# Designing a nanobody against a bacterial glutathione peroxidase, one mutation at a time

The target is glutathione peroxidase from Oligoflexus, a member of an enzyme family that reduces peroxides. The binder is a nanobody, a single antibody domain that grips mainly through three loops, CDR1, CDR2 and CDR3.

Target: MKNLVLALTLMLSSASGLSSEKFHALKYTSIQGKEQSLSAWQGKVLLVVNTASECGYTSQYEGLEKLHKKYQAKGFTVIGFPSPSFDQELKTDKEVAEFCKLRYGVTFPLAKRVSVKGKDIDPVFDYLTRNAPEKGAVKWNFEKFLVDRKGRVVGRYPSSVKPEELATAIEKQLQ

Starting nanobody: QVQLQESGGGLVQPGGSLRLSCAASGTTLSRGINGWYRQAPGKERELVASITSDGFTIYAESVEGRFTISRDNVKNTLYLQMNSLKPEDTAMYYCRDLKRGSWGQGTQVTVSS

Predicted complex (target, then binder):
Amino acid sequence: MKNLVLALTLMLSSASGLSSEKFHALKYTSIQGKEQSLSAWQGKVLLVVNTASECGYTSQYEGLEKLHKKYQAKGFTVIGFPSPSFDQELKTDKEVAEFCKLRYGVTFPLAKRVSVKGKDIDPVFDYLTRNAPEKGAVKWNFEKFLVDRKGRVVGRYPSSVKPEELATAIEKQLQ
Amino acid sequence: QVQLQESGGGLVQPGGSLRLSCAASGTTLSRGINGWYRQAPGKERELVASITSDGFTIYAESVEGRFTISRDNVKNTLYLQMNSLKPEDTAMYYCRDLKRGSWGQGTQVTVSS
Repeated sequence: MKNLVLALTLMLSSASGLSSEKFHALKYTSIQGKEQSLSAWQGKVLLVVNTASECGYTSQYEGLEKLHKKYQAKGFTVIGFPSPSFDQELKTDKEVAEFCKLRYGVTFPLAKRVSVKGKDIDPVFDYLTRNAPEKGAVKWNFEKFLVDRKGRVVGRYPSSVKPEELATAIEKQLQ
Repeated sequence: QVQLQESGGGLVQPGGSLRLSCAASGTTLSRGINGWYRQAPGKERELVASITSDGFTIYAESVEGRFTISRDNVKNTLYLQMNSLKPEDTAMYYCRDLKRGSWGQGTQVTVSS
């Protein structure tokens, strides 16, 4: 009985450590063309969002920017992944970057345009969709994945959930 | 096939005005984001102004307050009203349908005393 409890404790510790290192070992390319490691975000809470410039939900950029500014000093970052996967994104990374900055004043990091579904799925989104509380392919633009300071995917929110509704969930992870 | 035909360029004195037009076929401009870009000799092509499907207008800092983008959805035509023109506005001006990624052939604007 006492030896079984000790072995169980060690197994739980090992599993937690491995999961967080895998997320932070992933890389993405910024919209400016620079390779970035997610290890730069270790110890921060992230909201990772697949985005588009010509979607009915594109006005959510405004709420995402407000979340980013509100919580950034507490160790929170929004990271946007623009995607043509649903045929509602602009054709070039430069156009996406200009649009986001000029239309919505976006200051949070953006990746280059990537696929978020199918055989060519970006590795970050492949990880998110396999490790979120609700698993499965992204179904539309502006799905949101909440990642804790240890790199665990602790929340997933569909397109219809507005950024303003996520403040409590973000605050919980910042504690 | 998407076709974008610019017109209205020319030679103008500093302080003058020009109105550029871009007639589109093979795409519906009102269903996407459209824009005017310009390229001066030896420089990269740069955004001048754009307009979204819901009518929101975006301007480069260098032209804000002087240029006005508009779209006539019945004529499927994009416009750029350019007022208070300066020598630094001299460039080839291009229409772009950002939804299709299409470019027009361009119209030359020359601002010279």

Residues are numbered sequentially along each chain, not by an antibody scheme. Every structure and outcome described here comes from a structure prediction model; nothing was measured in a laboratory.

The modelled site on the target combines loop residues, including Glu54 and Leu90, with a helical stretch carrying Lys94, Glu95, Phe99, Leu102 and Arg103. It is a mixed surface: greasy patches sit among acidic and basic side chains.

In the starting nanobody, Ile33 in CDR1 makes a backbone hydrogen bond to target Glu54 and rests against Glu54 and Phe99. From CDR2, Phe56 covers Arg103, and Ile58 touches Leu102 and Arg103. In CDR3, Arg96 forms a salt bridge with Glu95, Leu98 sits against Leu90 and Glu95, and Lys99 contacts Glu54. Framework residue Arg45 adds a backbone hydrogen bond to Lys94.

Each step below mutates the parent, meaning the best design so far.

## 1. Phe56Pro

Can proline replace the aromatic residue at position 56? In the parent, this CDR2 phenylalanine lies against target Arg103.

Prediction: the modelled interface deteriorates, and the parent stays. The model finds no reliable placement for Pro56, so no new contact can be read. A likely reason is the loss of the aromatic ring, which can sit favorably against a positively charged arginine.

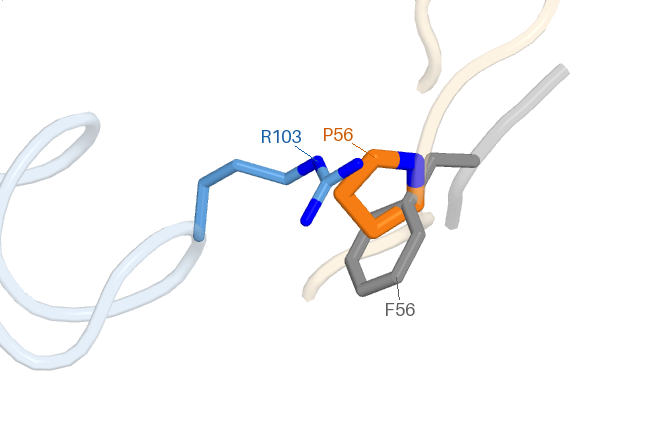
Phe56Pro laid onto the parent's pose, with the old side chain in gray, the new one in orange and target Arg103 in blue. Dashes in these pictures mark polar contacts in a single prediction; the text goes by what most predictions agree on, which may be fewer bonds.

## 2. Arg100Glu

What happens when a positive charge in CDR3 becomes negative? Arg100 makes only marginal contact with target Lys91.

Prediction: binding is reduced, so the parent is kept. Glu100 has no dependable modelled position. Opposite charges could have favored Glu100 beside Lys91, yet no such benefit appears; the acidic residues elsewhere in the site may disfavor another negative charge.

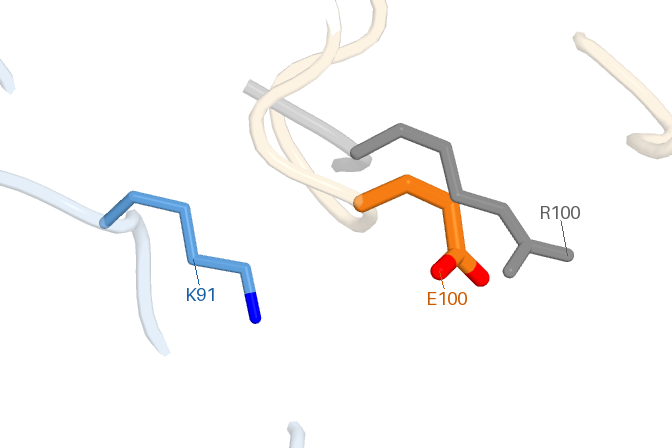
Arg100Glu, shown with target Lys91.

## 3. Asn34Leu/Thr52Asp/Leu98Tyr

Can one mutation in each CDR work together? Asn34 in CDR1 has no steady target contact, Thr52 in CDR2 only grazes Phe99, and Leu98 in CDR3 rests on Leu90 and Glu95.

Prediction: the triple mutant is predicted to impair binding, and the parent carries on. None of the three new side chains is placed with confidence. Leu98 had the most to lose, but the mutations came together, so the result can't be assigned to any one of them.

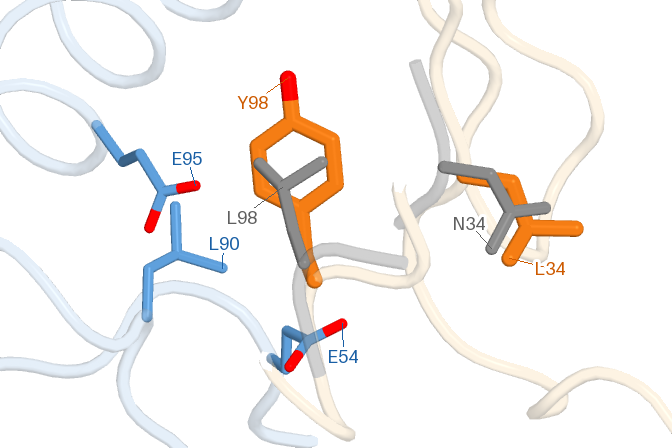
Asn34Leu and Leu98Tyr, shown with target Glu54, Leu90 and Glu95.

## 4. Ile58Arg

Would a long, charged side chain suit position 58? The parent's Ile58, in CDR2, touches target Leu102 and Arg103.

Prediction: the modelled interface deteriorates. The parent is unchanged, and Arg58 has no trustworthy pose. The mutation swaps a greasy side chain for a positive one near the target's own Arg103, so charge repulsion is a plausible cause.

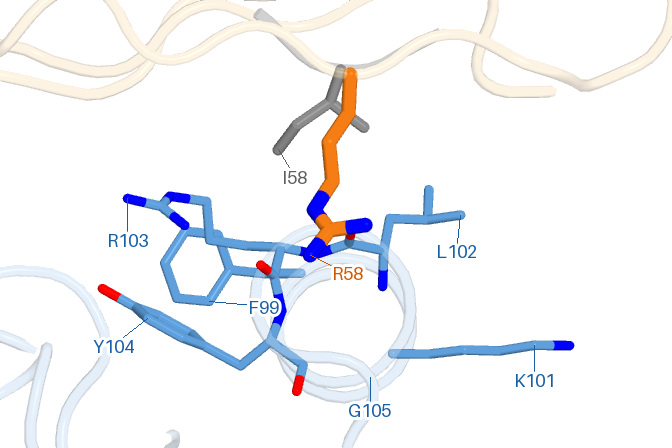
Ile58Arg laid onto the parent's pose, with target Phe99, Lys101, Leu102, Arg103, Tyr104 and Gly105.

## 5. Ile33Leu

Does it matter how a greasy side chain is branched at position 33? Ile33 contacts Glu54 and Phe99, while its backbone hydrogen-bonds to Glu54.

Prediction: binding is reduced, and Ile33 remains in the parent. The model gives no clear view of Leu33's contacts. Leucine and isoleucine have the same size and similar greasiness, so the difference probably lies in shape, though the contacts don't show how.

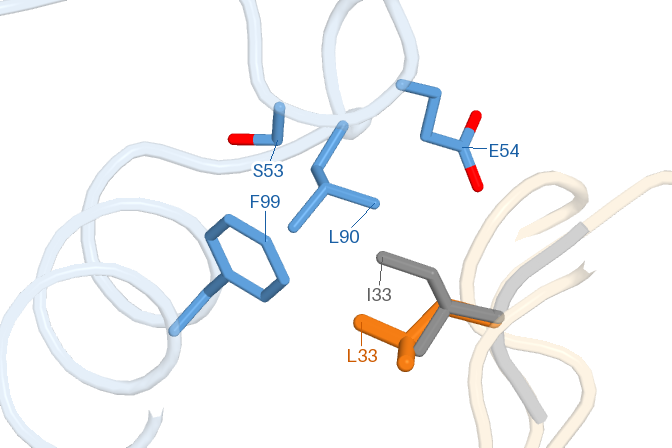
Ile33Leu, shown with target Ser53, Glu54, Leu90 and Phe99.

## 6. Phe56Val

If proline doesn't suit position 56, does a small greasy residue? Phe56 is still the residue covering target Arg103.

Prediction: valine is predicted to impair binding, leaving the parent as it was. Val56 can't be placed reliably. Valine is greasy but smaller than phenylalanine and has no ring, which again suggests that an aromatic group is useful beside Arg103.

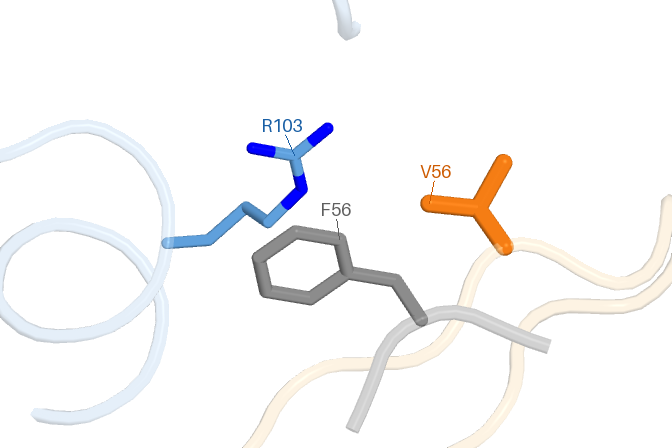
Phe56Val, shown with target Arg103.

## 7. Ile33Thr

Can position 33 accept a polar side chain? Threonine would replace the isoleucine that lies against Glu54 and Phe99 and whose backbone bonds to Glu54.

Prediction: the modelled interface deteriorates, and the parent holds. No dependable contacts emerge for Thr33. Threonine is smaller and more polar than isoleucine, so it probably offers less to greasy Phe99.

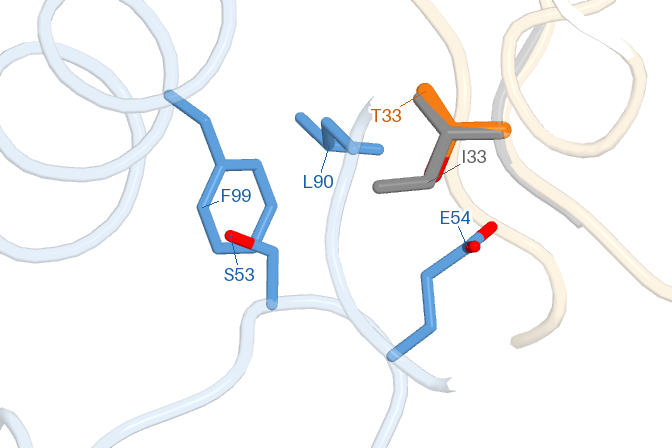
Ile33Thr laid onto the parent's pose, with target Ser53, Glu54, Leu90 and Phe99.

## 8. Ile33Phe/Phe56Tyr/Leu98Arg

Can three contact positions change at once? Ile33 meets Glu54 and Phe99, Phe56 covers Arg103, and Leu98 touches Leu90 and Glu95.

Prediction: binding is reduced, so none of the three mutations is carried forward. The model is unsure where all three new side chains go. Because they were tested only as a set, this step can't say whether Phe33, Tyr56 or Arg98 would be acceptable alone.

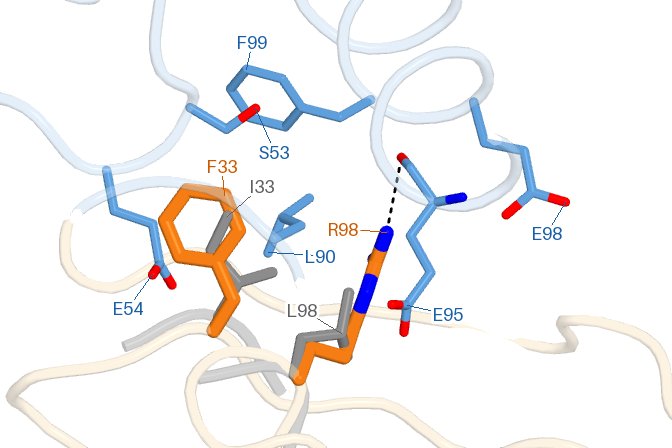
Ile33Phe and Leu98Arg, shown with target Ser53, Glu54, Leu90, Glu95, Glu98 and Phe99.

## 9. Ile33Val

Is a slightly shorter side chain enough at position 33? Valine resembles isoleucine, the residue now touching Glu54 and Phe99, but is one carbon smaller.

Prediction: even this small trim is predicted to impair binding. Ile33 stays, and Val33's contacts remain unresolved. Lost greasy surface is a reasonable guess at the cause.

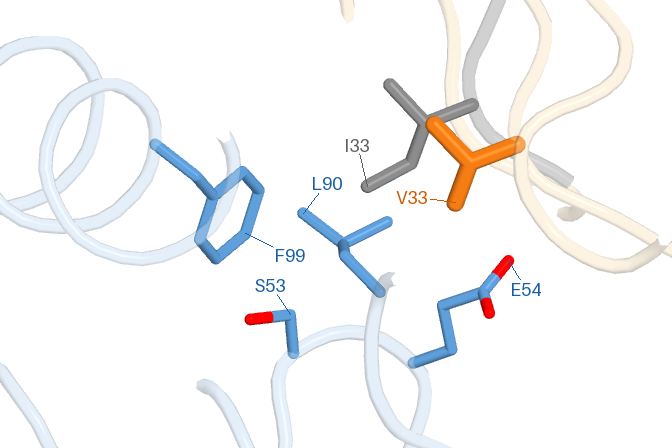
Ile33Val, shown with target Ser53, Glu54, Leu90 and Phe99.

## 10. Thr52Ile

Could a greasier residue at position 52 make more of target Phe99? Thr52, in CDR2, makes only slight contact with it.

Prediction: the modelled interface deteriorates, and Thr52 remains in the parent. Ile52 has no confident placement. Added greasiness near Phe99 might have been expected to help, and the contacts don't explain why it doesn't.

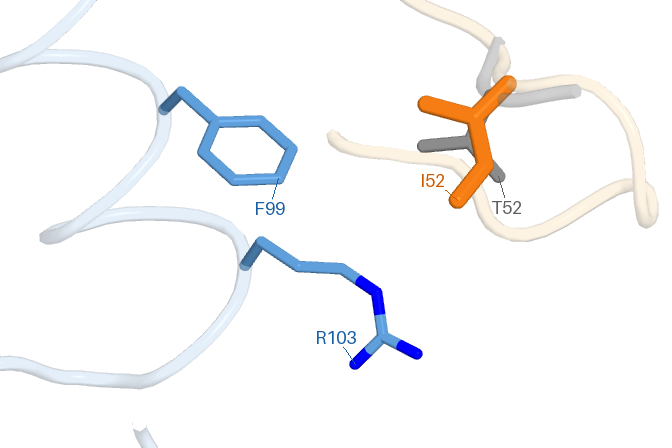
Thr52Ile laid onto the parent's pose, with target Phe99 and Arg103.

## 11. Phe56Glu

Can a negative charge take over from the aromatic ring beside target Arg103? Here glutamate replaces Phe56, whose main contact is that arginine.

Prediction: binding is reduced, and the parent keeps Phe56. The model doesn't settle on a pose for Glu56. Opposite charge alone seems not to replace what the aromatic ring provides.

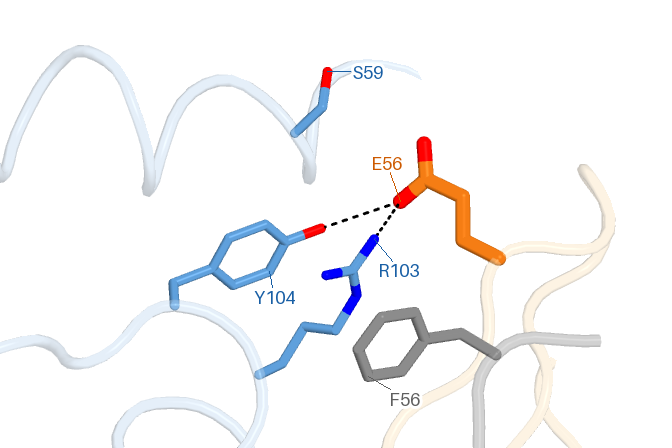
Phe56Glu, shown with target Ser59, Arg103 and Tyr104.

## 12. Ile33Met

What does a longer, more flexible greasy side chain do at position 33? Ile33 touches Glu54 and Phe99 and makes a backbone hydrogen bond to Glu54.

Prediction: the modelled interface improves, and the Met33 design becomes the new parent. The backbone hydrogen bond and both earlier contacts remain, while Met33 also reaches target Leu90. Its extra length probably allows this added greasy contact.

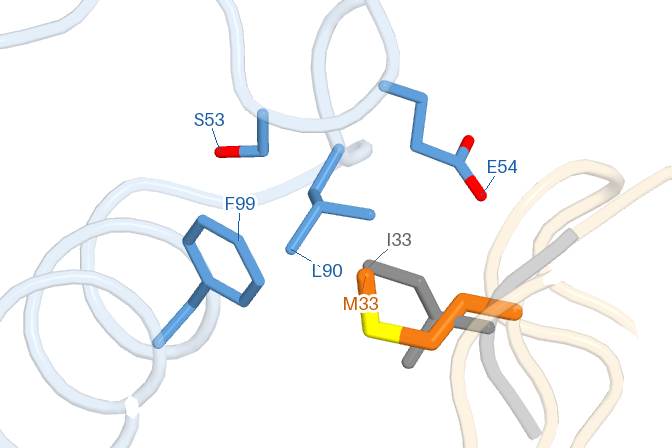
Ile33Met, shown with target Ser53, Glu54, Leu90 and Phe99.

## 13. Ile58Leu

Can leucine stand in for isoleucine at position 58? In the new parent, Ile58 touches Phe99 as well as Leu102 and Arg103.

Prediction: leucine is predicted to impair binding, so the Met33 parent stands. Leu58 isn't placed reliably. The two residues are equal in size and similarly greasy, so side-chain shape may matter, but the contacts don't settle it.

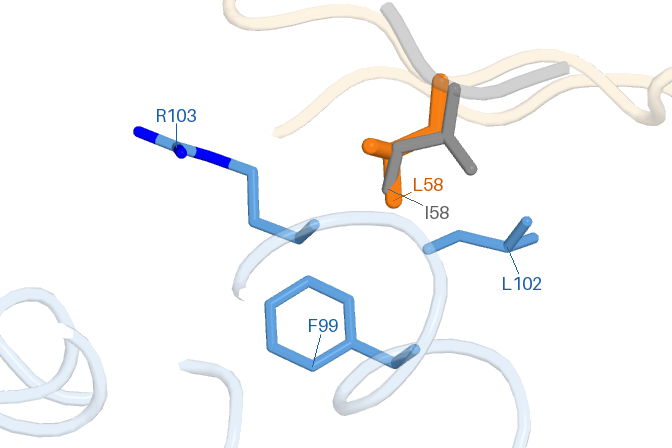
Ile58Leu, shown with target Phe99, Leu102 and Arg103.

## 14. Leu98Lys

Would a positive charge suit position 98? Leu98, in CDR3, lies against target Leu90 and Glu95.

Prediction: binding is improved, and Lys98 joins Met33 in the parent. Lys98 keeps contact with Glu95 but no longer touches Leu90. Elsewhere, the binder's Tyr37 gains a hydrogen bond to target Glu98. A positive side chain near acidic Glu95 is a likely advantage, enough to offset the lost greasy contact.

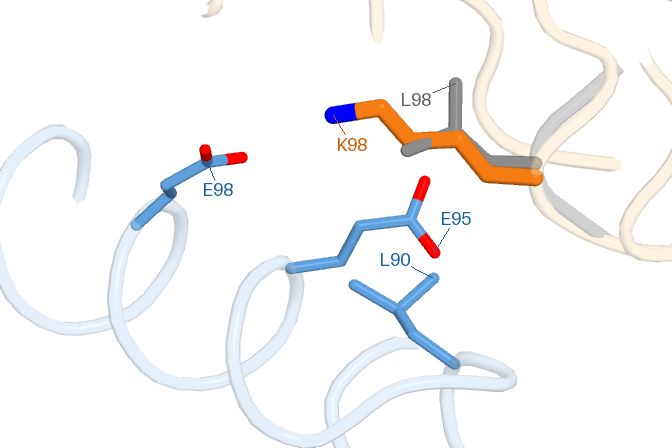
Leu98Lys, shown with target Leu90, Glu95 and Glu98.

## 15. Gly32Tyr/Met33Tyr/Thr52Ile

Can CDR1 carry two neighboring tyrosines while CDR2 gains an isoleucine? Gly32 only brushes Glu54. Met33 contacts Glu54, Leu90 and Phe99 and makes the backbone hydrogen bond to Glu54, and Thr52 just reaches Phe99.

Prediction: the modelled interface deteriorates sharply, and the parent is retained. No reliable position emerges for any of the new side chains. Losing Met33's contacts may contribute, but the combination doesn't isolate it.

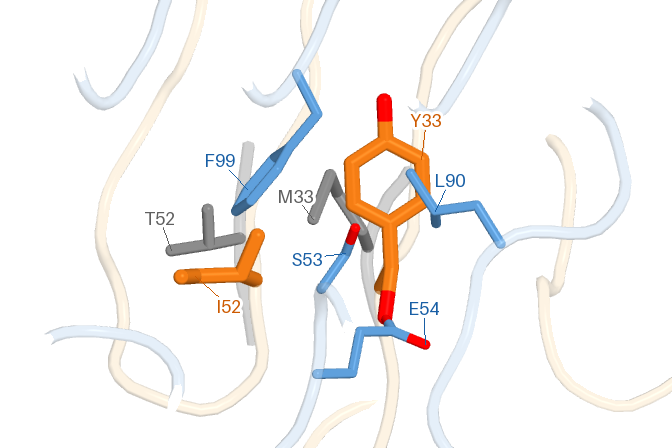
Met33Tyr and Thr52Ile, shown with target Ser53, Glu54, Leu90 and Phe99.

## 16. Met33Val

How much does the current parent depend on Met33? Valine would replace the side chain touching Glu54, Leu90 and Phe99, at the position whose backbone bonds to Glu54.

Prediction: binding is greatly reduced, and Met33 stays. Val33 has no dependable pose. Valine is much shorter than methionine, so it probably can't cover the same greasy surface.

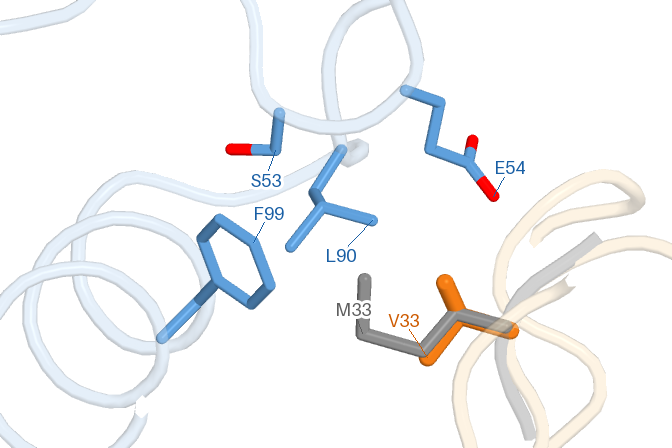
Met33Val laid onto the parent's pose, with target Ser53, Glu54, Leu90 and Phe99.

## 17. Gly32Phe/Phe56Tyr/Tyr59Leu

What if CDR1 gains an aromatic residue while two CDR2 positions change? Gly32 barely meets Glu54, Phe56 covers Arg103, and Tyr59 has no steady target contact.

Prediction: the modelled interface improves, and all three mutations enter the parent. Phe32 now lies against Glu54 and Gln88, Tyr56 keeps the contact with Arg103, and Leu59 still has no steady contact. Ser53 gains hydrogen bonds to Glu54 through both its backbone and its side chain, and Lys99 gains one to the backbone of Asp87. In exchange, Tyr37 loses its bond to Glu98 and Lys98 its contact with Glu95. Phe32's larger surface may help, but the credit belongs to the set.

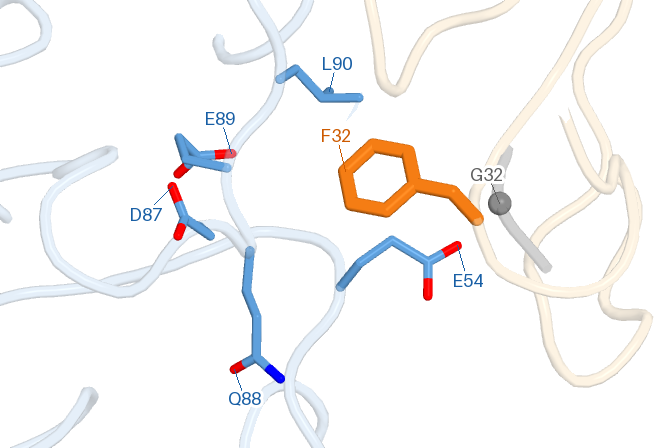
Gly32Phe, shown with target Glu54, Asp87, Gln88, Glu89 and Leu90.

## The resulting design

The best design overall is the one from the last step, carrying Gly32Phe, Ile33Met, Phe56Tyr, Tyr59Leu and Leu98Lys. Its predicted binding is far better than the starting nanobody's, although the model is only moderately confident in the interface.

Final nanobody: QVQLQESGGGLVQPGGSLRLSCAASGTTLSRFMNGWYRQAPGKERELVASITSDGYTILAESVEGRFTISRDNVKNTLYLQMNSLKPEDTAMYYCRDKKRGSWGQGTQVTVSS

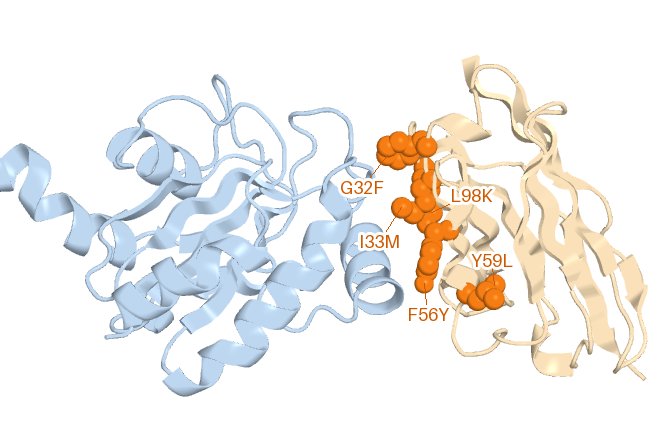
The whole final complex, with the target in pale blue, the binder in pale orange and the side chains that differ from the start as orange spheres.

## What this target wants from a binder

The predictions favor a long, flexible, greasy side chain at binder position 33, where methionine reaches target Leu90 and Phe99 while its backbone bonds to Glu54. Leucine, valine and threonine all fare worse there as single mutations.

Position 56 appears to want an aromatic ring against target Arg103. Proline, valine and glutamate are each predicted to be worse than phenylalanine. Tyrosine is compatible with the best design, but it was tested only in combinations, one worse and one better, so its own effect is unknown.

At position 58, the predictions favor isoleucine against Phe99 and Leu102; both arginine and leucine reduce predicted binding. Position 52 is best left as threonine rather than isoleucine, despite its weak contact.

The acidic part of the site seems to reward positive charge. Lysine at position 98 improves on leucine, though its contact shifts from Glu95 to Leu90 in the final model. Arg96 keeps its salt bridge with Glu95; it was never varied, so its importance is inferred from that contact alone. Glutamate at position 100 is predicted to be harmful.

Phenylalanine at position 32 looks promising beside Glu54 and Gln88, but its benefit can't be separated from the two mutations made with it. Overall, the predictions favor greasy reach toward Leu90 and Phe99, an aromatic cover for Arg103 and positive charge near Glu95, and they advise against shortening position 33 or placing a charge at positions 56 or 58.